# Mutating a minibinder against a HicB family antitoxin

The surface that this binder covered was made of several strands, a neighboring helix and nearby loops. It combined aliphatic and aromatic side chains with glutamines, exposed backbone groups and acidic residues. It belonged to the HicB family antitoxin of a type II toxin-antitoxin system from Actinomycetes, and the sequence used may represent a single domain.

Target sequence: MAQKHVLTAVLTPDLDGGYVAQVAELPGAISQGETVEEALVNVREAAELYLEDATAEELAALDAHPVTAAVQVSVG

The binder, an 80-residue miniprotein, met this surface with its second and third helices and the loop after them.

Starting design: SLREVLKELASQGTSGWGIARLLKFLYEHPHKIEKYERVVKTFGKRKLDEKTRQLVIEVLRYLAEENELFKKFIKIFESQ

Backbone model:
Amino acid sequence: MAQKHVLTAVLTPDLDGGYVAQVAELPGAISQGETVEEALVNVREAAELYLEDATAEELAALDAHPVTAAVQVSVG
Amino acid sequence: SLREVLKELASQGTSGWGIARLLKFLYEHPHKIEKYERVVKTFGKRKLDEKTRQLVIEVLRYLAEENELFKKFIKIFESQ
């Protein structure tokens, strides 16, 4: 029975349409889609591939979910 | 150099940024290259502007010199 993990997807819209999705907990789990739904399906598949050879310790570390926040920056 | 081409690709908007990060990840984790072929193909389905597409191909040519498994990805982007 597959163990379930809830991870954090960050989606960035492309100016030409579509989205690049990245799982915050998994640096190599990156994909894209033309819609939010498609990008989420695709990044889930990338995350599953990323985790295929994960150790039990790596999987347990996923229970510590990231906090997301906005930060204001000045450039120049 | 590979670093310079990757940086230029990453500056080509969101798709360029995403592809650059994916390819860098695969270069650093070569055991994942073959199983990630579907992920690479997903990026290849998006029609890229010509500059971005050429940069992807250039990155892949550099990577293929280091690891020949990247060679099959070049065709994914040449067929757009």
């Amino acid at each position: 029975m597959a163990q379930k993990h809830v991870l954090t997807a960050v989606l960035t819209p492309d100016l030409d349409g579509g989205y690049v999705a990245q799982v915050a907990e998994l640096p190599g789990a990156i994909s894209q889609g033309e819609t939010v739904e498609e990008a989420l399906v695709n990044v889930r598949e990338a995350a599953e591939l990323y985790l295929e050879d994960a150790t039990a310790e790596e999987l347990a570390a996923l229970d510590a979910h990231p906090v997301t926040a906005a930060v204001q920056v000045s450039v120049g | 150099s590979l670093r310079e081409v990757l940086k230029e690709l990453a500056s080509q908007g969101t798709s360029g940024w995403g592809i650059a990060r994916l390819l860098k990840f695969l270069y650093e984790h070569p055991h994942k290259i073959e199983k990630y072929e579907r992920v690479v193909k997903t990026f290849g389905k998006r029609k890229l502007d010509e500059k971005t597409r050429q940069l992807v191909i250039e990155v892949l040519r550099y990577l293929a010199e280091e690891n020949e498994l990247f060679k099959k990805f070049i065709k994914i982007f040449e067929s757009q």

All complexes described here were modeled, and every binding outcome is a prediction rather than a measurement. Each trial mutated the working design, meaning the best binder so far, and was compared with it.

## Trial 1: R21K and F25L

On the binder's second helix, Arg21 hydrogen-bonded to target Gln22, and Phe25 rested against target Gly28 and Tyr50. Changing them to lysine and leucine was predicted to weaken binding. The variant could not be placed reliably on the target, and neither mutation could be blamed alone.

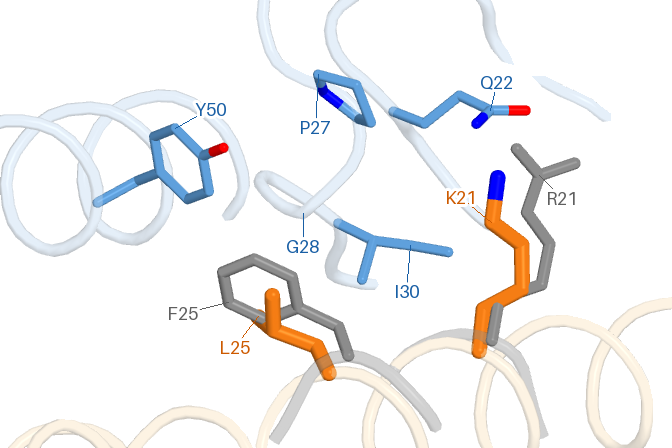
R21K and F25L near target Gln22, Gly28 and Tyr50, with old side chains in gray, new ones in orange and target residues in blue. Only one of the repeated predictions is pictured each time, with dashes for its possible hydrogen bonds; the text follows the consensus of the predictions, so the two can differ.

## Trial 2: Y36F

Y36F removed the hydroxyl from Tyr36, a third-helix residue that hydrogen-bonded to the target backbone at Gly28 and Ala46 and touched Leu49. Predicted binding stayed about level, so the tyrosine was kept. Phenylalanine lay against target Leu49 and Tyr50, and this nonpolar contact may have offset the lost hydrogen bonds.

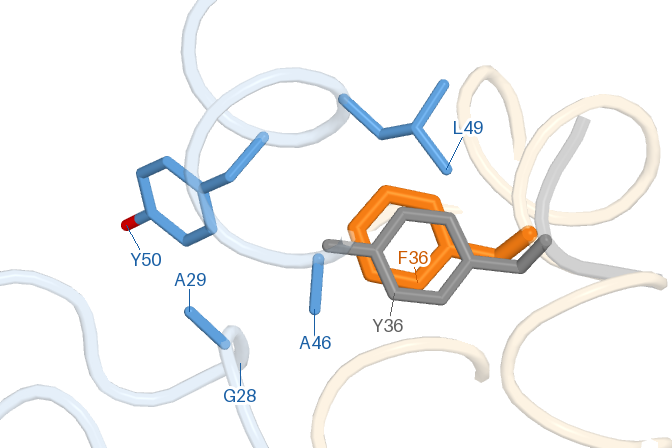
Y36F beside target Gly28, Ala46, Leu49 and Tyr50.

## Trial 3: R46Y

Tyrosine replaced Arg46 in the binder's loop, where the arginine formed salt bridges with target Asp14 and Glu34 and a hydrogen bond to the Gly17 backbone. The variant came out roughly even and was not adopted. Tyrosine leaned on target Gln32, Gly33 and Glu34 and hydrogen-bonded to Glu38, apparently a fair exchange for the charge pairing.

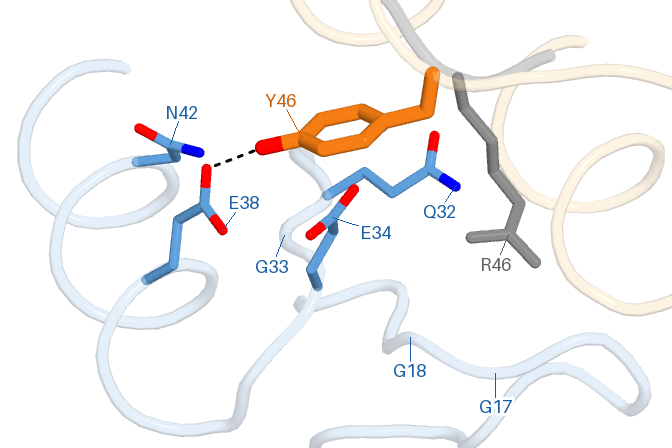
R46Y with target Gly17, Gln32, Glu34 and Glu38.

## Trial 4: T14N and Y36I

Binder Thr14, on the second helix, sat against target Thr12, Pro13, Asp14 and Val20 and hydrogen-bonded to the Pro13 backbone. It became asparagine, while binder Tyr36, with its bonds to the target backbone, became isoleucine. The result was a predicted loss, with no dependable model of the complex. Since phenylalanine had been tolerated at position 36, losing the ring may have mattered, but T14N could also have been responsible.

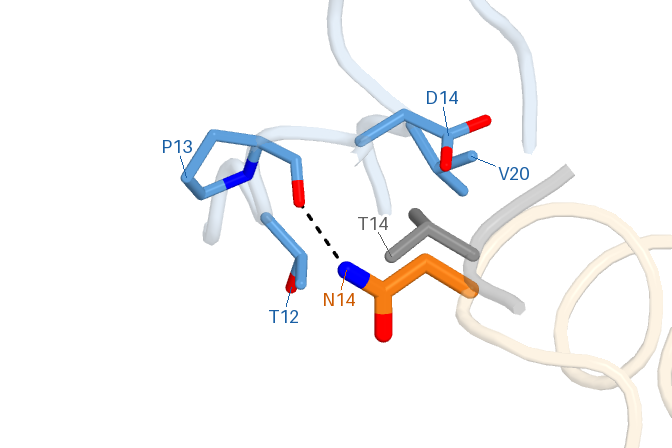
T14N among target Thr12, Pro13, Asp14 and Val20.

## Trial 5: F43Y

F43Y added a hydroxyl to the third helix's Phe43, which covered target Ile30, Ser31 and Gln32. The prediction hardly moved, and phenylalanine stayed. Tyrosine gave up the Ile30 contact while its backbone gained a hydrogen bond to Gln32, changes that may have canceled out.

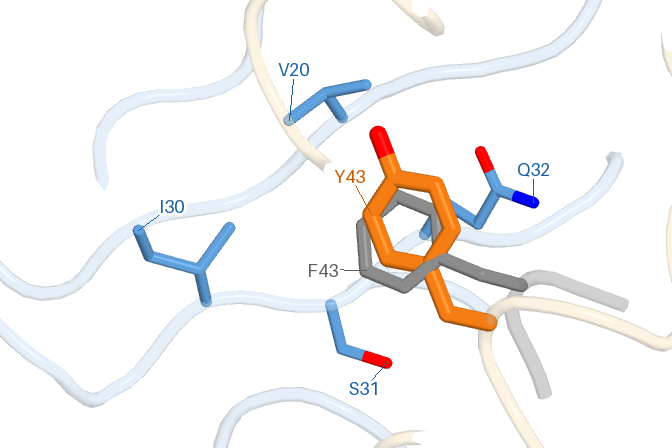
F43Y next to target Ile30, Ser31 and Gln32.

## Trial 6: F43L

The same ring, lying along the target strand from Ile30 to Gln32, was next replaced with leucine. This variant was predicted to bind worse, and its placement was uncertain. Read alongside F43Y, the result suggested that the strand suits a broad aromatic face better than a smaller, branched side chain.

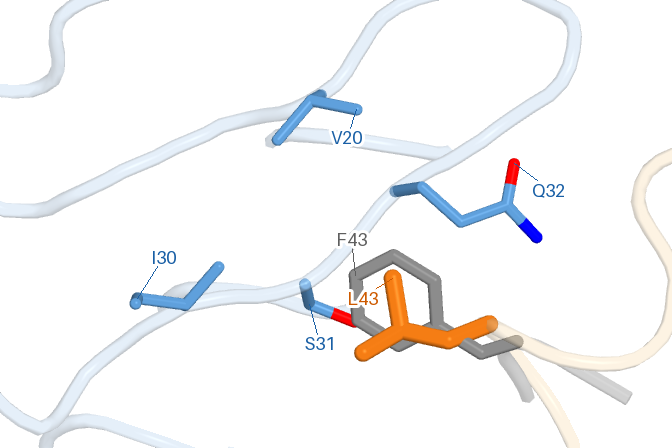
F43L with target Val20, Ile30, Ser31 and Gln32.

## Trial 7: K35R

Lys35 on the binder's third helix, salt-bridged to target Glu52, became arginine. Expected binding was essentially unchanged, so lysine remained. Arginine paired with both Glu52 and Asp53 of the target and touched Leu49, a reminder that extra contacts in a model need not bring a gain.

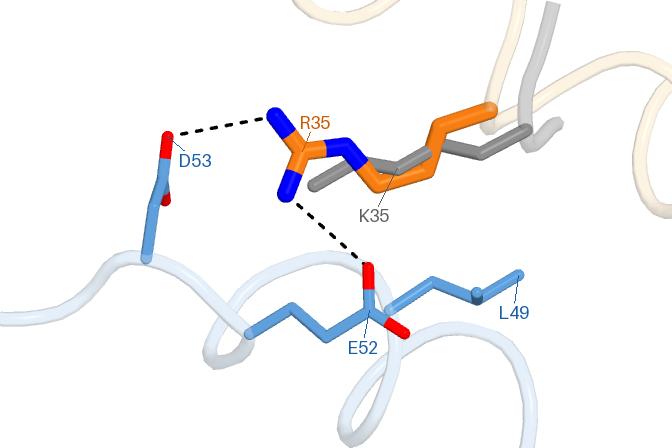
K35R facing target Leu49, Glu52 and Asp53.

## Trial 8: S15M

Methionine replaced the second helix's Ser15, which hydrogen-bonded to target Asp14 through both backbone and side chain. The mutation was predicted to strengthen binding and entered the working design. Met15 kept the backbone bond and spread across target Asp14, Tyr19, Val20 and Gln32. Burying more of the strand surface under a long, flexible, nonpolar side chain probably outweighed the loss of serine's hydroxyl.

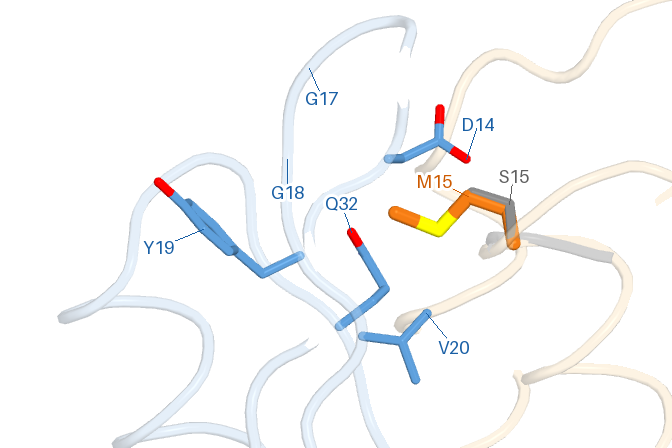
S15M among target Asp14, Tyr19, Val20 and Gln32.

## Trial 9: R21Q and R46E

In the updated model, binder Arg21 rested on target Ile30, and binder Arg46 engaged target Gly17, Gln32 and Glu34. With glutamine and glutamate in their places, the variant came out behind in the prediction. Gln21 kept its contact, but Glu46, although hydrogen-bonded to target Gln32, put a negative charge near target Glu34. Turning a salt bridge into repulsion was a plausible cause, though R46E was not tested alone.

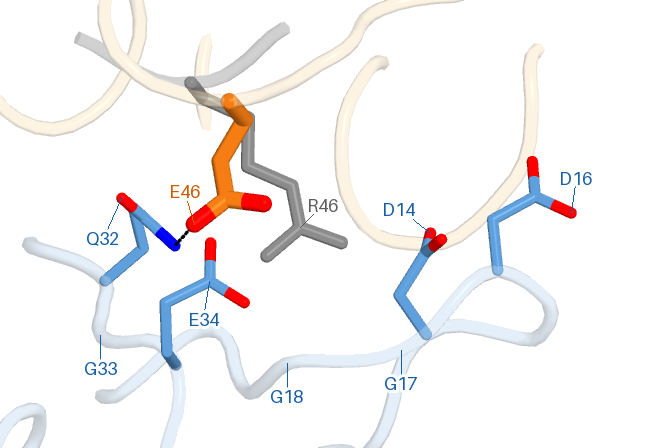
R46E near target Gly17, Gln32 and Glu34.

## Trial 10: K32E

K32E reversed the charge of the third helix's Lys32, which formed a salt bridge with target Asp53 and a hydrogen bond to the Tyr50 backbone. A large predicted loss followed, and no trustworthy binding arrangement emerged. Glutamate would likely repel Asp53, and it cannot donate a hydrogen bond to a backbone carbonyl as lysine does.

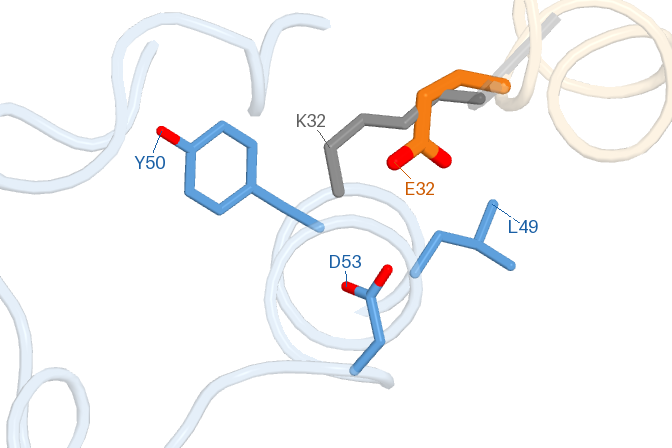
K32E beside target Leu49, Tyr50 and Asp53.

## Trial 11: T42A

Thr42, on the binder's third helix, had contacted target Gln32 and Asn42. Trimming it to alanine was expected to hurt. Its backbone hydrogen bond to Gln32 survived, but the packing against both residues vanished, suggesting that even this small side chain filled useful space.

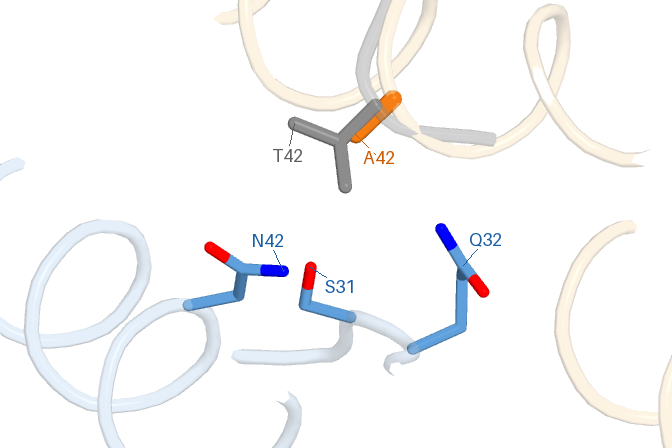
T42A with target Ser31, Gln32 and Asn42.

## Trial 12: H31F

Phenylalanine replaced the third helix's His31, a hydrogen-bond partner of target Asp53. The prediction showed no clear difference, and histidine was retained. The new ring only grazed Asp53, so the histidine's bond appeared dispensable.

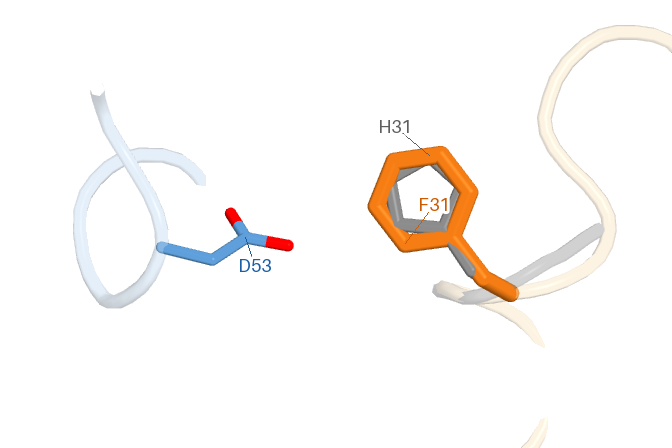
H31F near target Asp53.

## Trial 13: R21E

Binder Arg21, still lying against target Ile30, was changed to glutamate. This variant came out ahead in the prediction and became the working design. Glu21 itself scarcely reached Ile30, but binder Trp17 and Leu22 now settled against that residue, with Trp17 leaving target Gln22. Removing the bulky arginine may have let its neighbors fit better. The earlier lysine and glutamine variants carried other mutations, so they could not test that idea.

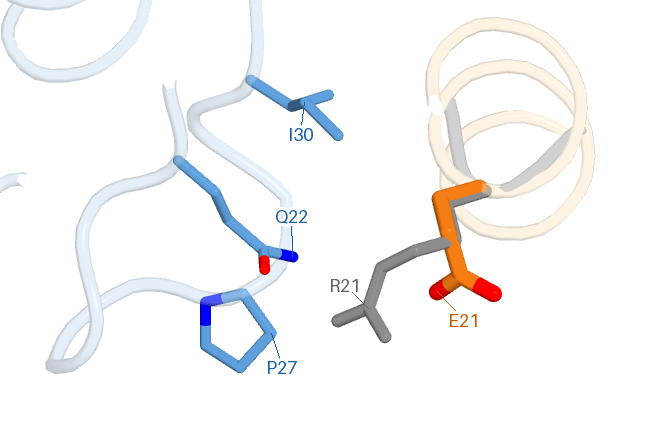
R21E with target Gln22, Pro27 and Ile30.

## Trial 14: L22V and F25S

Two second-helix side chains were shortened together: Leu22, which touched target Ile30, and Phe25, which touched target Gly28 and Tyr50. The variant was predicted to bind far worse and had no well-defined position on the target. Stripping nonpolar surface from both sites was a likely reason, though their shares could not be separated.

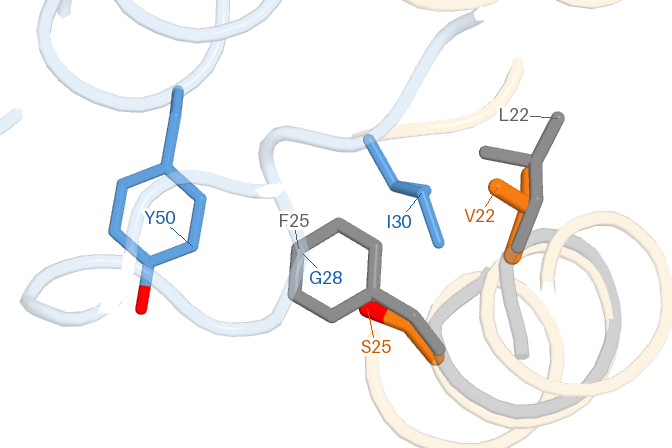
L22V and F25S, overlaid on the earlier design's pose, near target Gly28, Ile30 and Tyr50.

## Trial 15: W17S and F43N

Serine replaced binder Trp17, which covered target Val20 and Ile30, and asparagine replaced binder Phe43, then against target Ser31 and Gln32. Together they were expected to hurt badly. Ser17 made no lasting contact, and Asn43 merely brushed the strand. Small polar groups probably could not stand in for the rings, although this pair did not establish the importance of Trp17 alone.

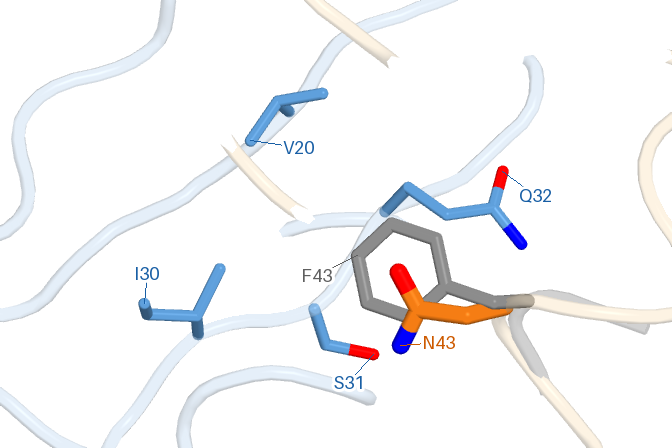
F43N beside target Ile30, Ser31 and Gln32.

## Trial 16: G18R

Gly18 on the binder's second helix made only glancing contact with target Val20 and Ile30. Arginine there was predicted to weaken binding greatly. It reached Val20, but binder Thr14 lost its hold on target Pro13 and its hydrogen bond to target Asp14. The added bulk may have pushed the helix out of position.

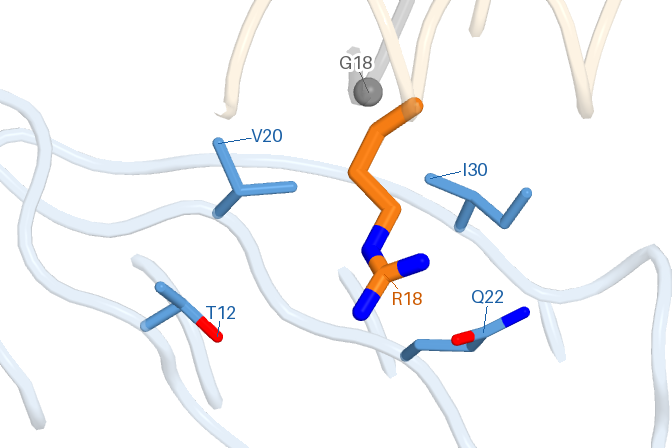
G18R among target Thr12, Val20, Gln22 and Ile30.

## Trial 17: T14Q and F25T

Binder Thr14, against target Thr12 through Asp14 and Val20, became glutamine, and binder Phe25, against target Gly28 and Tyr50, became threonine. The pair finished about level in the prediction and was not carried forward. Gln14 retained target Thr12 and Asp14, Thr25 retained target Gly28, and binder Lys32 now leaned on target Tyr50. Such adjustments may have compensated, so the earlier losses involving Phe25 did not mean its ring was essential.

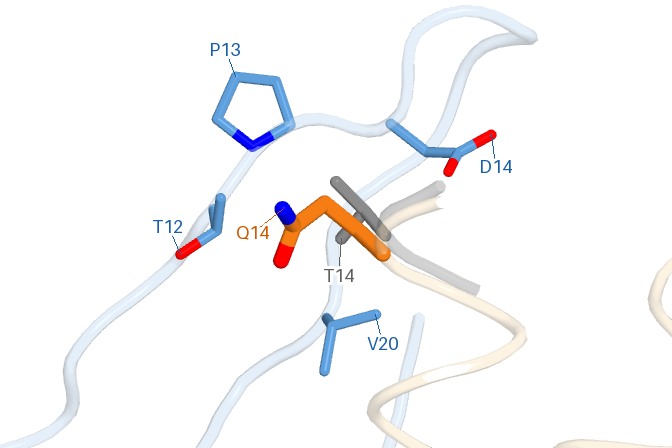
T14Q with target Thr12, Pro13, Asp14 and Val20.

## Trial 18: R46K and F77W

Lysine replaced binder Arg46, which bonded to target Gly17, Gln32 and Glu34, and tryptophan replaced the fifth helix's Phe77, which had no consistent target contact. The combination gave a predicted gain and was adopted. Lys46 kept the Glu34 salt bridge and hydrogen-bonded to the target backbone at Asp16 and Gly17, while Trp77 stayed out of the interface. Lysine may have suited this site better, or tryptophan may have acted through the binder's fold, but neither was tested alone.

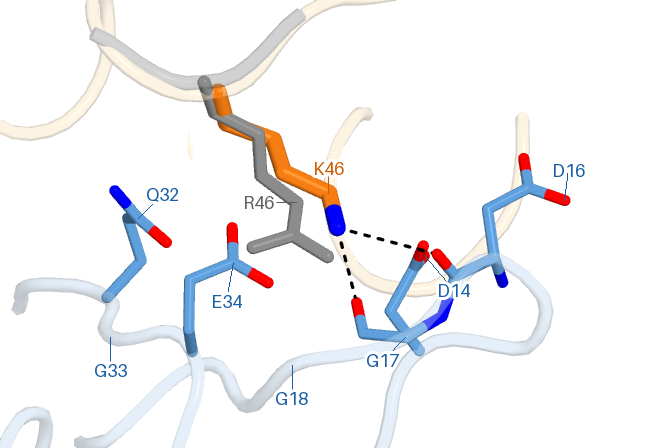
R46K near target Asp16, Gly17 and Glu34.

## Trial 19: G18Q

Glutamine was placed at binder Gly18, just within reach of target Val20 and Ile30. The variant fell far behind in the prediction. Gln18 pressed against both residues, but binder Thr14 lost contacts with target Pro13 and Asp14. A neutral side chain had disturbed the same area as arginine, pointing to size rather than charge.

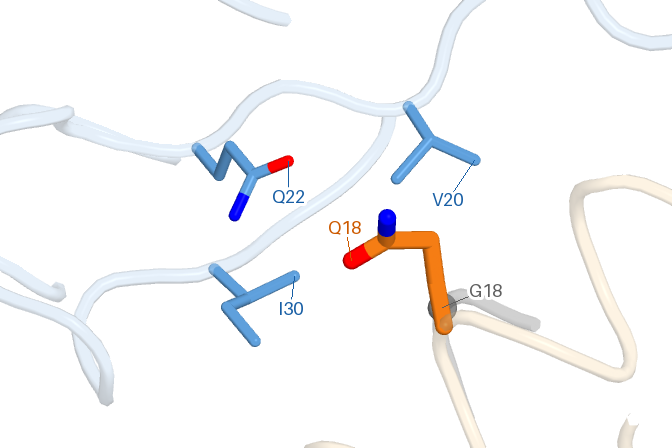
G18Q beside target Val20, Gln22 and Ile30.

## The final design

The best design overall came from trial 18 and carried S15M, R21E, R46K and F77W. It was predicted to bind far better than the starting design, and its interface was modeled with confidence.

Final sequence: SLREVLKELASQGTMGWGIAELLKFLYEHPHKIEKYERVVKTFGKKKLDEKTRQLVIEVLRYLAEENELFKKFIKIWESQ

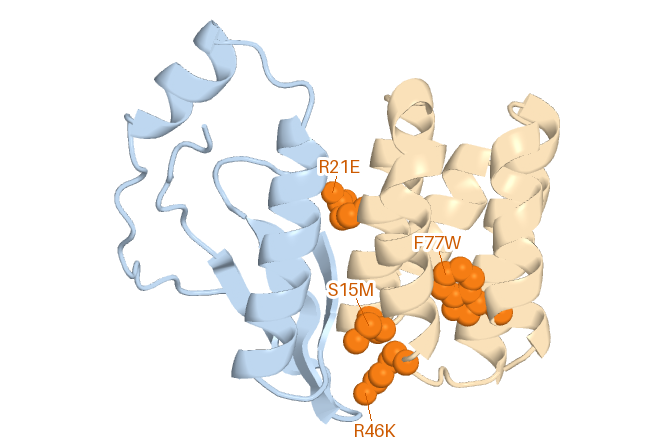
The final complex, with the target in pale blue, the binder in pale orange and side chains that differ from the start as orange spheres.

## What this target wants from a binder

Over the target strands around Val20, Ile30 and Gln32, the predictions favored nonpolar coverage: methionine at binder position 15 and an aromatic ring at 43, with Trp17 and Leu22 alongside, though those two were changed only in pairs. They also preferred glycine at 18, glutamate over arginine at 21, and threonine over alanine at 42.

At the acidic patches, they favored binder Lys32 opposite target Asp53. The best design placed Lys46 opposite target Glu34, although tyrosine had matched arginine there. Against the target helix, either tyrosine or phenylalanine served at binder position 36, and positions 31 and 35 tolerated the changes tried.

The predictions argued against long side chains at binder position 18, a negative charge at 32 and probably at 46, and shrinking the hydrophobic side chains that covered the strands.